Q: On this target, a leucine in a strand draws the eye, because a nanobody's third loop pairs with it backbone to backbone. What is the target, and what does the nanobody bring to it?

A: The target is a transcriptional regulator of the Spx/MgsR family from Pseudomonadota, possibly one domain of it. The structures and the outcomes discussed here are all computed, estimated from predicted interfaces rather than measured, so whether any design really binds is unknown.

Q: Here are the two chains, each numbered sequentially along the sequence shown, which is not an antibody numbering scheme.
Target: MLRVFGIRRCDTMSRAMAWLNEHQLEFHLHDYKKDGVPADRLAGWIERAGWRAIVNTKGTTFRKLPPEVTADLDDARAQPLLTEHPSAIRRPIIEHGGHLLIGFDPAHWSEILKRKSNE
Starting nanobody: QVQLVESGGGLVQPGGSLRLSCAASGFTFRSYVMGWFRQDPGKEREFVAALDSLGGSTAYADSVKGRFTISRDNAKNTLYLQMNNPKPEDTAVYYCARSRVLAITGNPRAYDYWGQGTQVTVSS

Computed backbone of the complex, before any changes:
Amino acid sequence: MLRVFGIRRCDTMSRAMAWLNEHQLEFHLHDYKKDGVPADRLAGWIERAGWRAIVNTKGTTFRKLPPEVTADLDDARAQPLLTEHPSAIRRPIIEHGGHLLIGFDPAHWSEILKRKSNE
Amino acid sequence: QVQLVESGGGLVQPGGSLRLSCAASGFTFRSYVMGWFRQDPGKEREFVAALDSLGGSTAYADSVKGRFTISRDNAKNTLYLQMNNPKPEDTAVYYCARSRVLAITGNPRAYDYWGQGTQVTVSS
């Protein structure tokens, strides 16, 4: 069963969950607004992928933040920022078989989620 | 049995060009984000370029942007780095790498397999 991380009330998340259902992939949604931001997983994502791959710098939540908060971001400063503002985390994030999938990408999802991850 | 084998390195003059290749085997190449890194002796590996699994998105280090082009041929299981207008500071061993983070990233910790490297020397 897949773990899908994001915010339920988002158009991108709705499309992603519809895609998973169409492809008969069972999943559990971790909704940051309901369940909180998982601090240990977030730290691992940032450490592994770097903050630029995790922070949605083009989204409205990030762009509305004061410049003194967003200037000179790094991996360490991204952790508390995203904990306080989960809408700035790129969504969805999927952990599957040692892979970390960031954003809704049906082509990647078809290649990775429909097979075992022992590659 | 994952293998990444770089080739095409050598001596190049400033203002010339060189194309590096990375032959991939032992995995489903088209499914993975791939990257090029480089390393001088005694220094840490430096990000050069990354390309998503289907070739639609790229990222480049600022030092090579506009001069180097990353590409892939999924039918041939081959990753490429076209090095146009190289400079002496581009002299390094160049490494091909595979990522299990399926988004563009320059973080070497996202990459789980690395080639043996190919030497590029840009004459001064």
């Amino acid at each position: 069963m897949l773990r899908v991380f994001g915010i339920r009330r988002c158009d991108t998340m709705s499309r992603a969950m519809a895609w998973l259902n169409e492809h008969q992939l069972e999943f559990h949604l971790h909704d940051y607004k309901k369940d909180g931001v998982p601090a240990d997983r977030l730290a691992g994502w940032i450490e592994r992928a770097g903050w630029r791959a995790i922070v949605n710098t083009k989204g409205t939540t990030f762009r509305k933040l004061p410049p003194e908060v967003t200037a000179d971001l790094d991996d360490a400063r991204a952790q508390p920022l995203l904990t306080e503002h989960p809408s700035a985390i790129r969504r969805p994030i999927i952990e599957h078989g040692g892979h970390l999938l960031i954003g809704f990408d049906p082509a990647h999802w078809s290649e990775i989620l429909k097979r075992k991850s022992n590659e | 049995q994952v293998q990444l084998v770089e080739s095409g390195g050598g001596l190049v003059q400033p203002g010339g060009s060189l194309r590096l290749s990375c032959a991939a085997s032992g995995f489903t190449f088209r499914s993975y984000v791939m990257g090029w890194f480089r390393q001088d002796p005694g220094k840490e590996r430096e990000f050069v370029a990354a390309l998503d699994s289907l070739g639609g998105s790229t990222a480049y280090a600022d030092s090579v942007k506009g001069r180097f082009t990353i590409s892939r041929d999924n039918a041939k299981n081959t990753l490429y780095l076209q090095m146009n207008n190289p400079k002496p500071e581009d002299t390094a061993v160049y490494y091909c790498a595979r990522s299990r983070v399926l988004a563009i990233t320059g973080n070497p910790r996202a990459y789980d397999y690395w080639g043996q490297g190919t030497q590029v020397t840009v004459s001064s």
Where do they meet?

A: The leucine is the target's Leu100. In the starting model, the nanobody's Arg100 and Leu102, both in CDR3, pair with it through their backbones. Further along CDR3, Arg109 forms a salt bridge with the target's Glu47, and Asn107 and Val101 sit near Arg48 and Ala49. CDR1 and CDR2 cover a helix carrying His108 and Glu111. This starting design is the first incumbent.

Q: Take the double mutant S31L and R100Y, one mutation in CDR1 and one in CDR3. How do they alter the way the binder recognises the target?

A: Recognition worsens, by a large predicted margin, and the incumbent stays. In the incumbent, the binder's Ser31 hydrogen-bonds to the target's Glu111. Arg100 uses its side chain to bond to the backbones of Gly97 and Glu119, and it also packs against Gly98 and His99. In the mutant, neither new residue has a reliably predicted position. Leucine cannot replace serine's hydrogen bond and tyrosine lacks arginine's charge, which may contribute, but the pair cannot be separated.

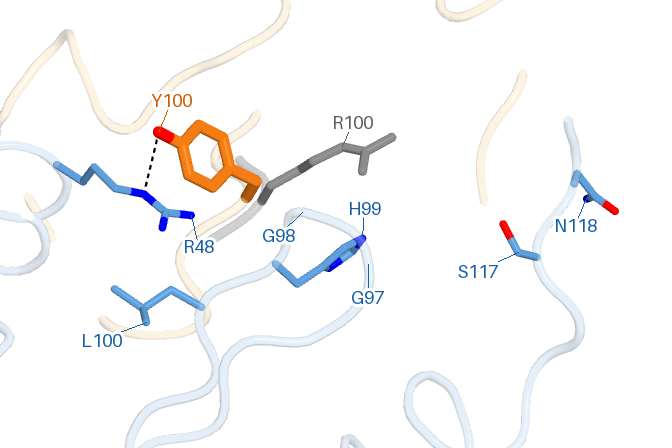
Close-up of R100Y, with the old side chain in gray, the new one in orange and target residues including Gly97, Gly98, His99 and Leu100 in blue. Each close-up shows one of several predicted models, with close polar atoms joined by dashes; the discussion ignores those that don't recur across predictions.

Q: What happens to binding of the target when the binder carries A103D, in the middle of CDR3?

A: Binding probably deteriorates, and severely, so the incumbent is kept. Ala103 is a small, nonpolar residue resting against the target's Ile102. The model gives Asp103 no dependable placement there. A likely reason is that a charged side chain is a poor partner for a greasy isoleucine.

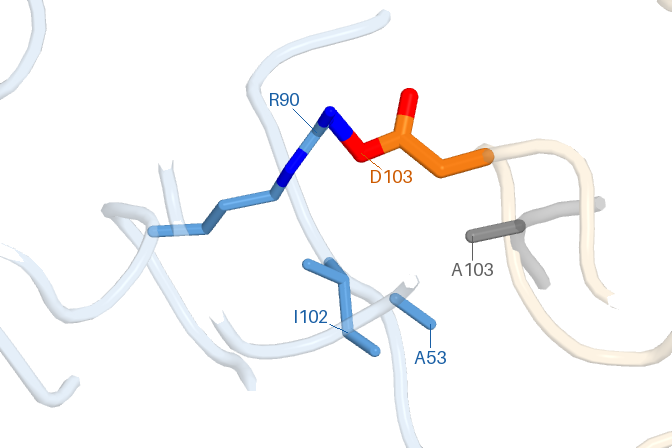
Close-up of A103D, with the target's Ala53, Arg90 and Ile102.

Q: What is the expected affinity change for the L102I mutant?

A: A decrease, and a large one; the incumbent does not change. Leu102 pairs with the target's Leu100 through its backbone, while its side chain packs on Leu101 and Ile112. For Ile102, the prediction offers no pose to trust. Leucine and isoleucine are equally greasy and equal in size, differing only in where they branch, so the contacts alone don't explain so steep a fall.

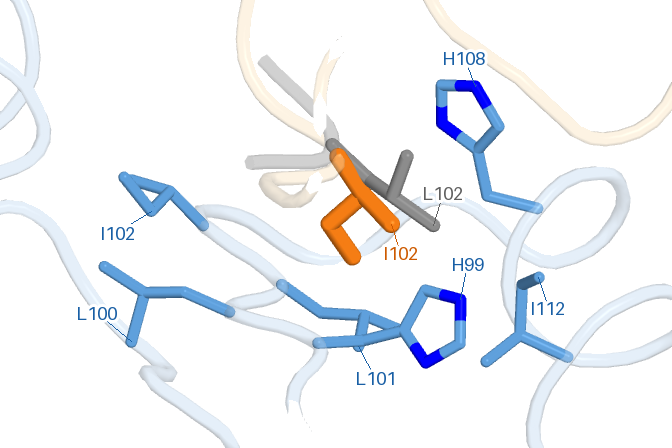
Close-up of L102I, with the mutant laid onto the earlier design's pose beside the target's His99, Leu100, Leu101, Ile102, His108 and Ile112.

Q: With respect to the target, does the N107W mutant bind more tightly than the incumbent?

A: No; binding is predicted to be much weaker, and the incumbent remains. Asn107, near the far end of CDR3, uses its side chain to hydrogen-bond to the backbones of the target's Glu47 and Arg48, and it packs on Ala49. Trp107 is left without a well-defined position. Tryptophan is far bulkier and mostly nonpolar, so it may neither fit this spot nor replace those polar contacts.

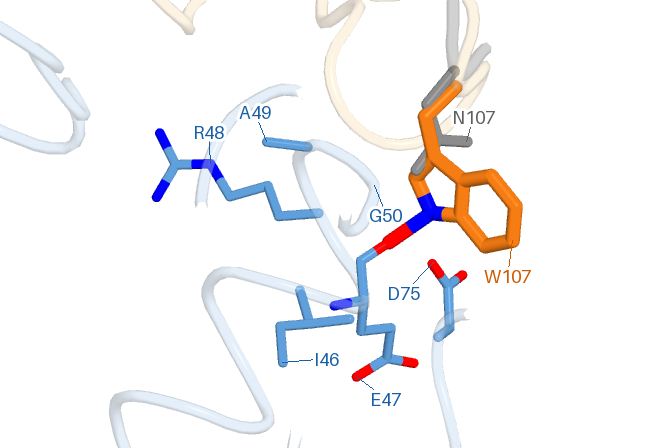
Close-up of N107W, with target residues including Glu47, Arg48, Ala49 and Asp75.

Q: True or false: the L102P mutant would outperform the incumbent in binding the target.

A: False, it would underperform by a wide margin, according to the prediction, so the incumbent holds. The residue being replaced is again Leu102, with its backbone pairing to the target's Leu100 and its packing on Leu101 and Ile112. Pro102 has no pose the model can vouch for. Proline's ring limits backbone hydrogen bonding, which may matter at a position that pairs through its backbone.

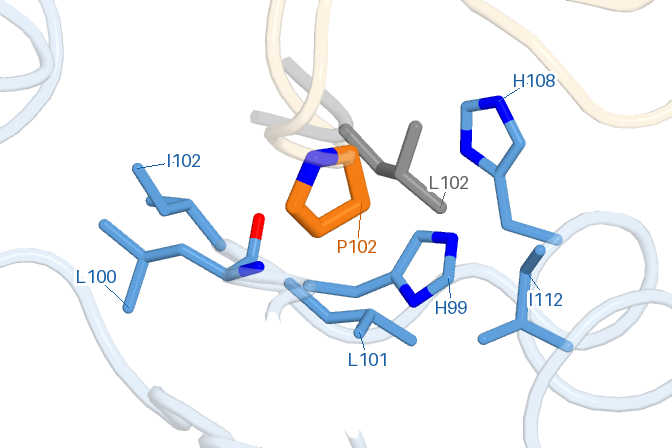
Close-up of L102P, with the mutant laid onto the earlier design's pose beside the target's His99, Leu100, Leu101, Ile102, His108 and Ile112.

Q: Now the double mutant R100V and N107K, both mutations in CDR3. Is it a poorer binder of the target than the incumbent?

A: No, it is predicted to be a better binder, and it becomes the new incumbent. Val100 gives up Arg100's side-chain hydrogen bonds to Gly97 and Glu119, but keeps the backbone pairing with the target's Leu100 and the packing on His99. Lys107 gives up Asn107's hydrogen bonds, yet packs on Arg48, Ala49 and Gly50 and forms a salt bridge with Asp75. That new pairing of opposite charges plausibly helps, though the two mutations come together and neither can claim the gain.

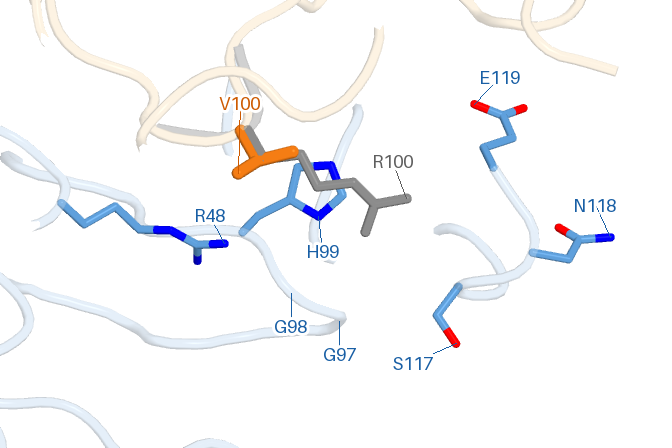
Close-up of R100V, with target residues including Arg48, Gly97, Gly98, His99 and Glu119.

Q: How does A110S, at the end of CDR3, alter the way the binder recognises the target?

A: Recognition is essentially unchanged in the prediction, and the incumbent stays in place. Ala110 pairs with the target's Arg48 backbone to backbone. Ser110 keeps that pairing, and its side chain adds a hydrogen bond to the backbone of the same residue. The extra bond brings no predicted benefit, perhaps because the existing pairing already serves this spot.

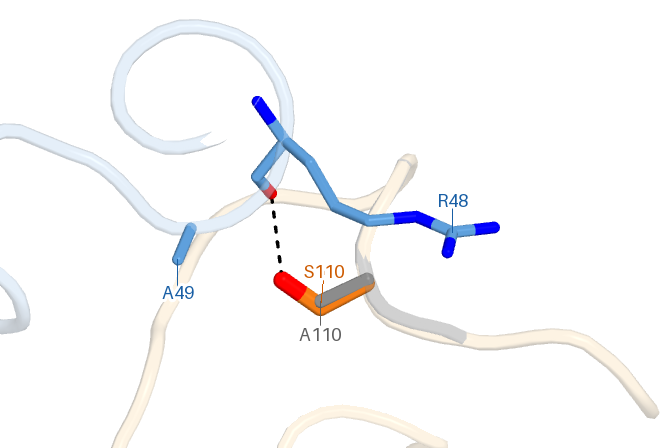
Close-up of A110S, with the target's Arg48 and Ala49.

Q: What happens to binding of the target when the binder carries V101I and L102I together?

A: Binding probably deteriorates badly, so the incumbent is retained. Ile101 keeps all of Val101's packing, on the target's Arg48, Ala49 and Leu100. Ile102 keeps the backbone pairing with Leu100 and the packing on Leu101 and His108, but loses Ile112. Elsewhere, the binder's Tyr32 loses its hydrogen bond to His99. These losses look modest beside the size of the drop, and the pair can't be split here, although L102I alone also fares far worse in the starting design.

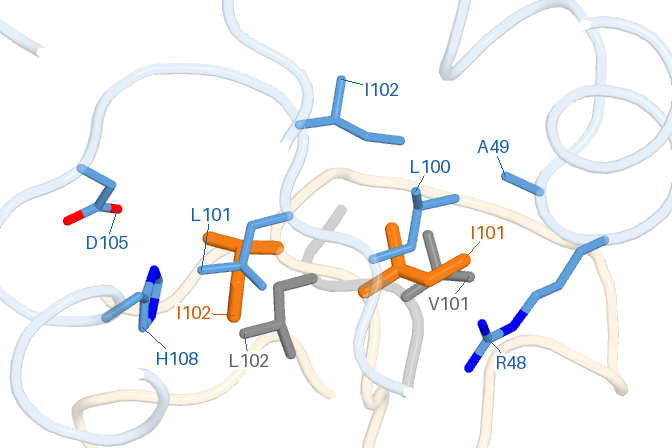
Close-up of V101I and L102I, with target residues including Arg48, Ala49, Leu100, Leu101 and His108.

Q: What is the expected affinity change for the V101A and R109N double mutant?

A: A large decrease; the incumbent carries on. Val101 packs on the target's Arg48, Ala49 and Leu100. Arg109 forms a salt bridge with Glu47, packs on it, and hydrogen-bonds to Arg48 through its own backbone. The model is unsure where either replacement sits. Alanine offers less greasy surface than valine, and asparagine has no charge to set against Glu47, so either or both changes may be costly.

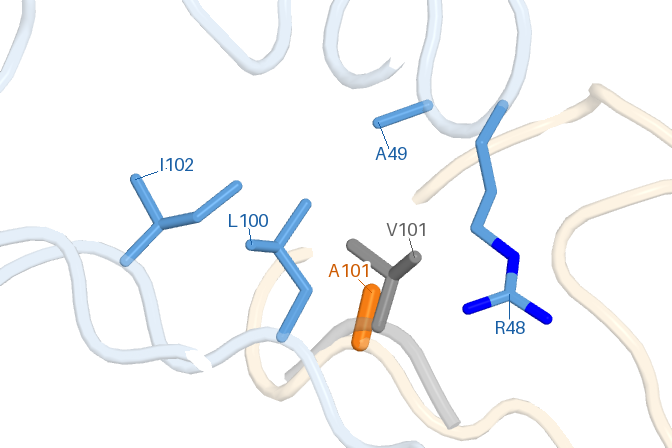
Close-up of V101A, with the mutant laid onto the earlier design's pose beside the target's Arg48, Ala49, Leu100 and Ile102.

Q: With respect to the target, does the R109Y mutant bind more tightly than the incumbent?

A: No; binding is predicted to be far weaker, and the incumbent is unchanged. This mutation acts alone on the same Arg109, the partner of the target's Glu47. Tyr109 gets no firm placement in the model. Tyrosine is large and can pack, but it carries no positive charge, so losing the salt bridge is a reasonable suspect.

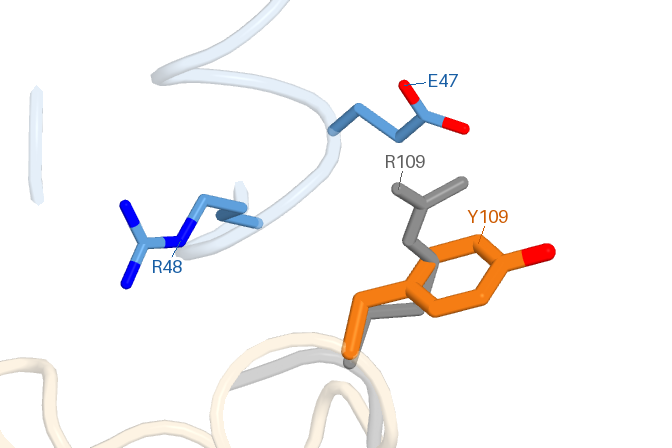
Close-up of R109Y, with the target's Glu47 and Arg48.

Q: True or false: the L102F mutant would outperform the incumbent in binding the target.

A: True, it is predicted to outperform it, and it takes over as the incumbent. Phe102 preserves the backbone pairing with the target's Leu100 and the packing on Leu101, His108 and Ile112, and it adds packing on His99. A larger, aromatic side chain probably covers more of this mostly greasy surface.

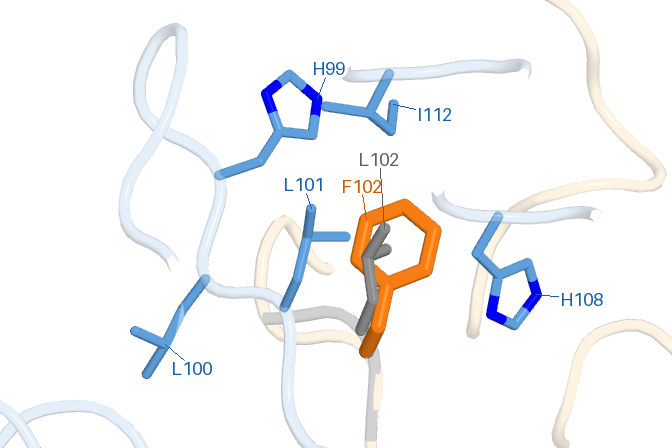
Close-up of L102F, with the target's His99, Leu100, Leu101, His108 and Ile112.

Q: Is the R98Q mutant, changed at the start of CDR3, a poorer binder of the target than the incumbent?

A: Yes, a much poorer binder by prediction, so the incumbent stands. Yet Arg98 makes only marginal contact with the target's His99, and Gln98 has no lasting contact at all. Elsewhere, the binder's Leu54 gains packing on His108 and its Asp112 gains a salt bridge with Arg48, while Val101 loses its packing on Ala49. The contacts don't account for so large a decline.

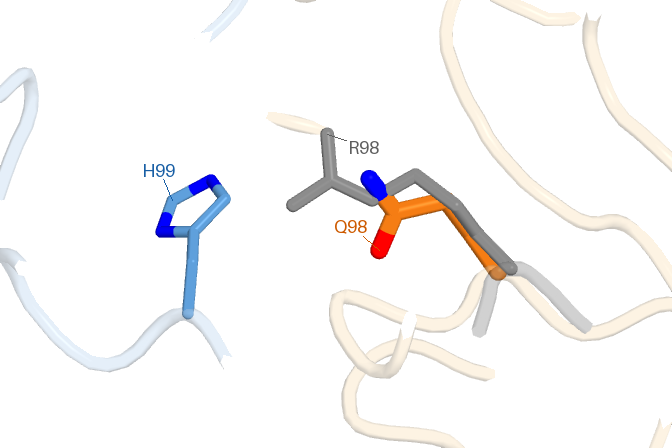
Close-up of R98Q, with the target's His99.

Q: How do S31D and Y32M, neighbours in CDR1, alter the way the binder recognises the target when made together?

A: Recognition worsens greatly in the prediction, and the incumbent is kept. In this incumbent, Ser31 only grazes the target's His108 and Glu111, while Tyr32 packs on His99 and hydrogen-bonds to His99 and Arg115. Neither Asp31 nor Met32 is placed with confidence. Aspartate brings negative charge near Glu111, and methionine lacks tyrosine's hydroxyl and ring; either could hurt, and the pair leaves their shares unknown.

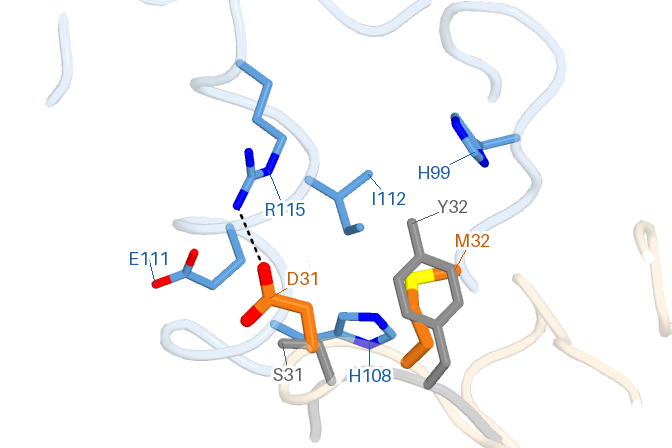
Close-up of S31D and Y32M, with the target's His99, His108, Glu111, Ile112 and Arg115.

Q: What happens to binding of the target when the binder carries A103P?

A: Binding probably improves, and by a large margin, so this mutant becomes the incumbent. Ala103 has only slight contact with the target's Ile102, whereas Pro103 packs firmly on it. In CDR2, Asp52 gains a hydrogen bond to His108 and packs on it, as does Leu54. There are losses too: Tyr32's hydrogen bond to His99, and Phe102's packing on His99 and Leu101. Proline's larger nonpolar surface suits an isoleucine neighbour, which may be part of the gain.

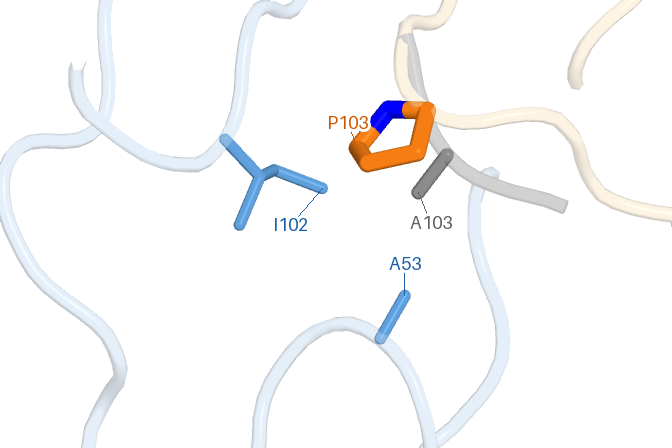
Close-up of A103P, with the target's Ala53 and Ile102.

Q: What is the expected affinity change for the V101L and R109K double mutant?

A: A large decrease, leaving the incumbent in place. Leu101 keeps Val101's packing on the target's Arg48, Ala49 and Leu100. Lys109 keeps the salt bridge with Glu47 but loses the packing on Arg48. Other contacts shift: Asp52 no longer packs on His108, Val100 leaves His99, Thr105 leaves Ala49, and the binder's Arg30 now lies close to Arg115, a like charge. That crowding of positive charge may hurt, but nothing here separates the two mutations.

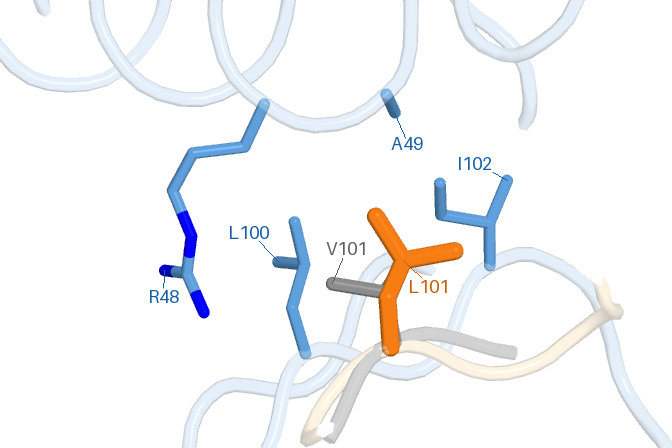
Close-up of V101L, with the target's Arg48, Ala49, Leu100 and Ile102.

Q: Which design stands as the overall best?

A: The A103P mutant, which carries R100V, L102F, A103P and N107K relative to the start. It is predicted to be far better than the starting design, and its modelled interface is confident.
Final nanobody: QVQLVESGGGLVQPGGSLRLSCAASGFTFRSYVMGWFRQDPGKEREFVAALDSLGGSTAYADSVKGRFTISRDNAKNTLYLQMNNPKPEDTAVYYCARSVVFPITGKPRAYDYWGQGTQVTVSS

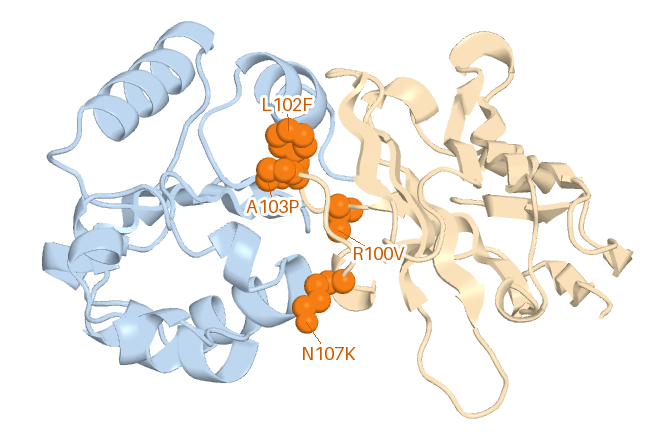
The whole final complex, with the target in pale blue, the binder in pale orange and the side chains that differ from the start as orange spheres.

Q: So what does this target want from a binder?

A: The predictions favor a CDR3 that pairs with the strand at Leu100 and puts greasy side chains around it. At binder position 102, phenylalanine is favored over leucine, while isoleucine and proline are best avoided. At 103, next to Ile102, a compact nonpolar residue is wanted: proline over alanine, and not aspartate. At 101, keep valine; alanine, isoleucine and leucine all appear in much poorer mutants, though always with a second mutation.

Charge matters at the other end of the loop. Keep arginine at 109, facing Glu47. Tyrosine fails there on its own, and even lysine, which keeps the salt bridge, belongs to a much poorer pair. At 107, lysine can reach Asp75 and tryptophan is to be avoided; lysine's benefit is tied to valine at 100, so neither is proven alone. Position 110 tolerates alanine or serine equally.

Keep Arg98 as well, even though its contacts don't say why. In CDR1, serine at 31 and tyrosine at 32 are the safer choices, since the mutants that change them do much worse, but only in combinations. Near Glu111, added negative charge looks unwise, while the binder's Arg30 forms a salt bridge with it in the final model. In CDR2, Asp52 and Leu54 both meet His108 there and are worth keeping, though neither is tested by mutation.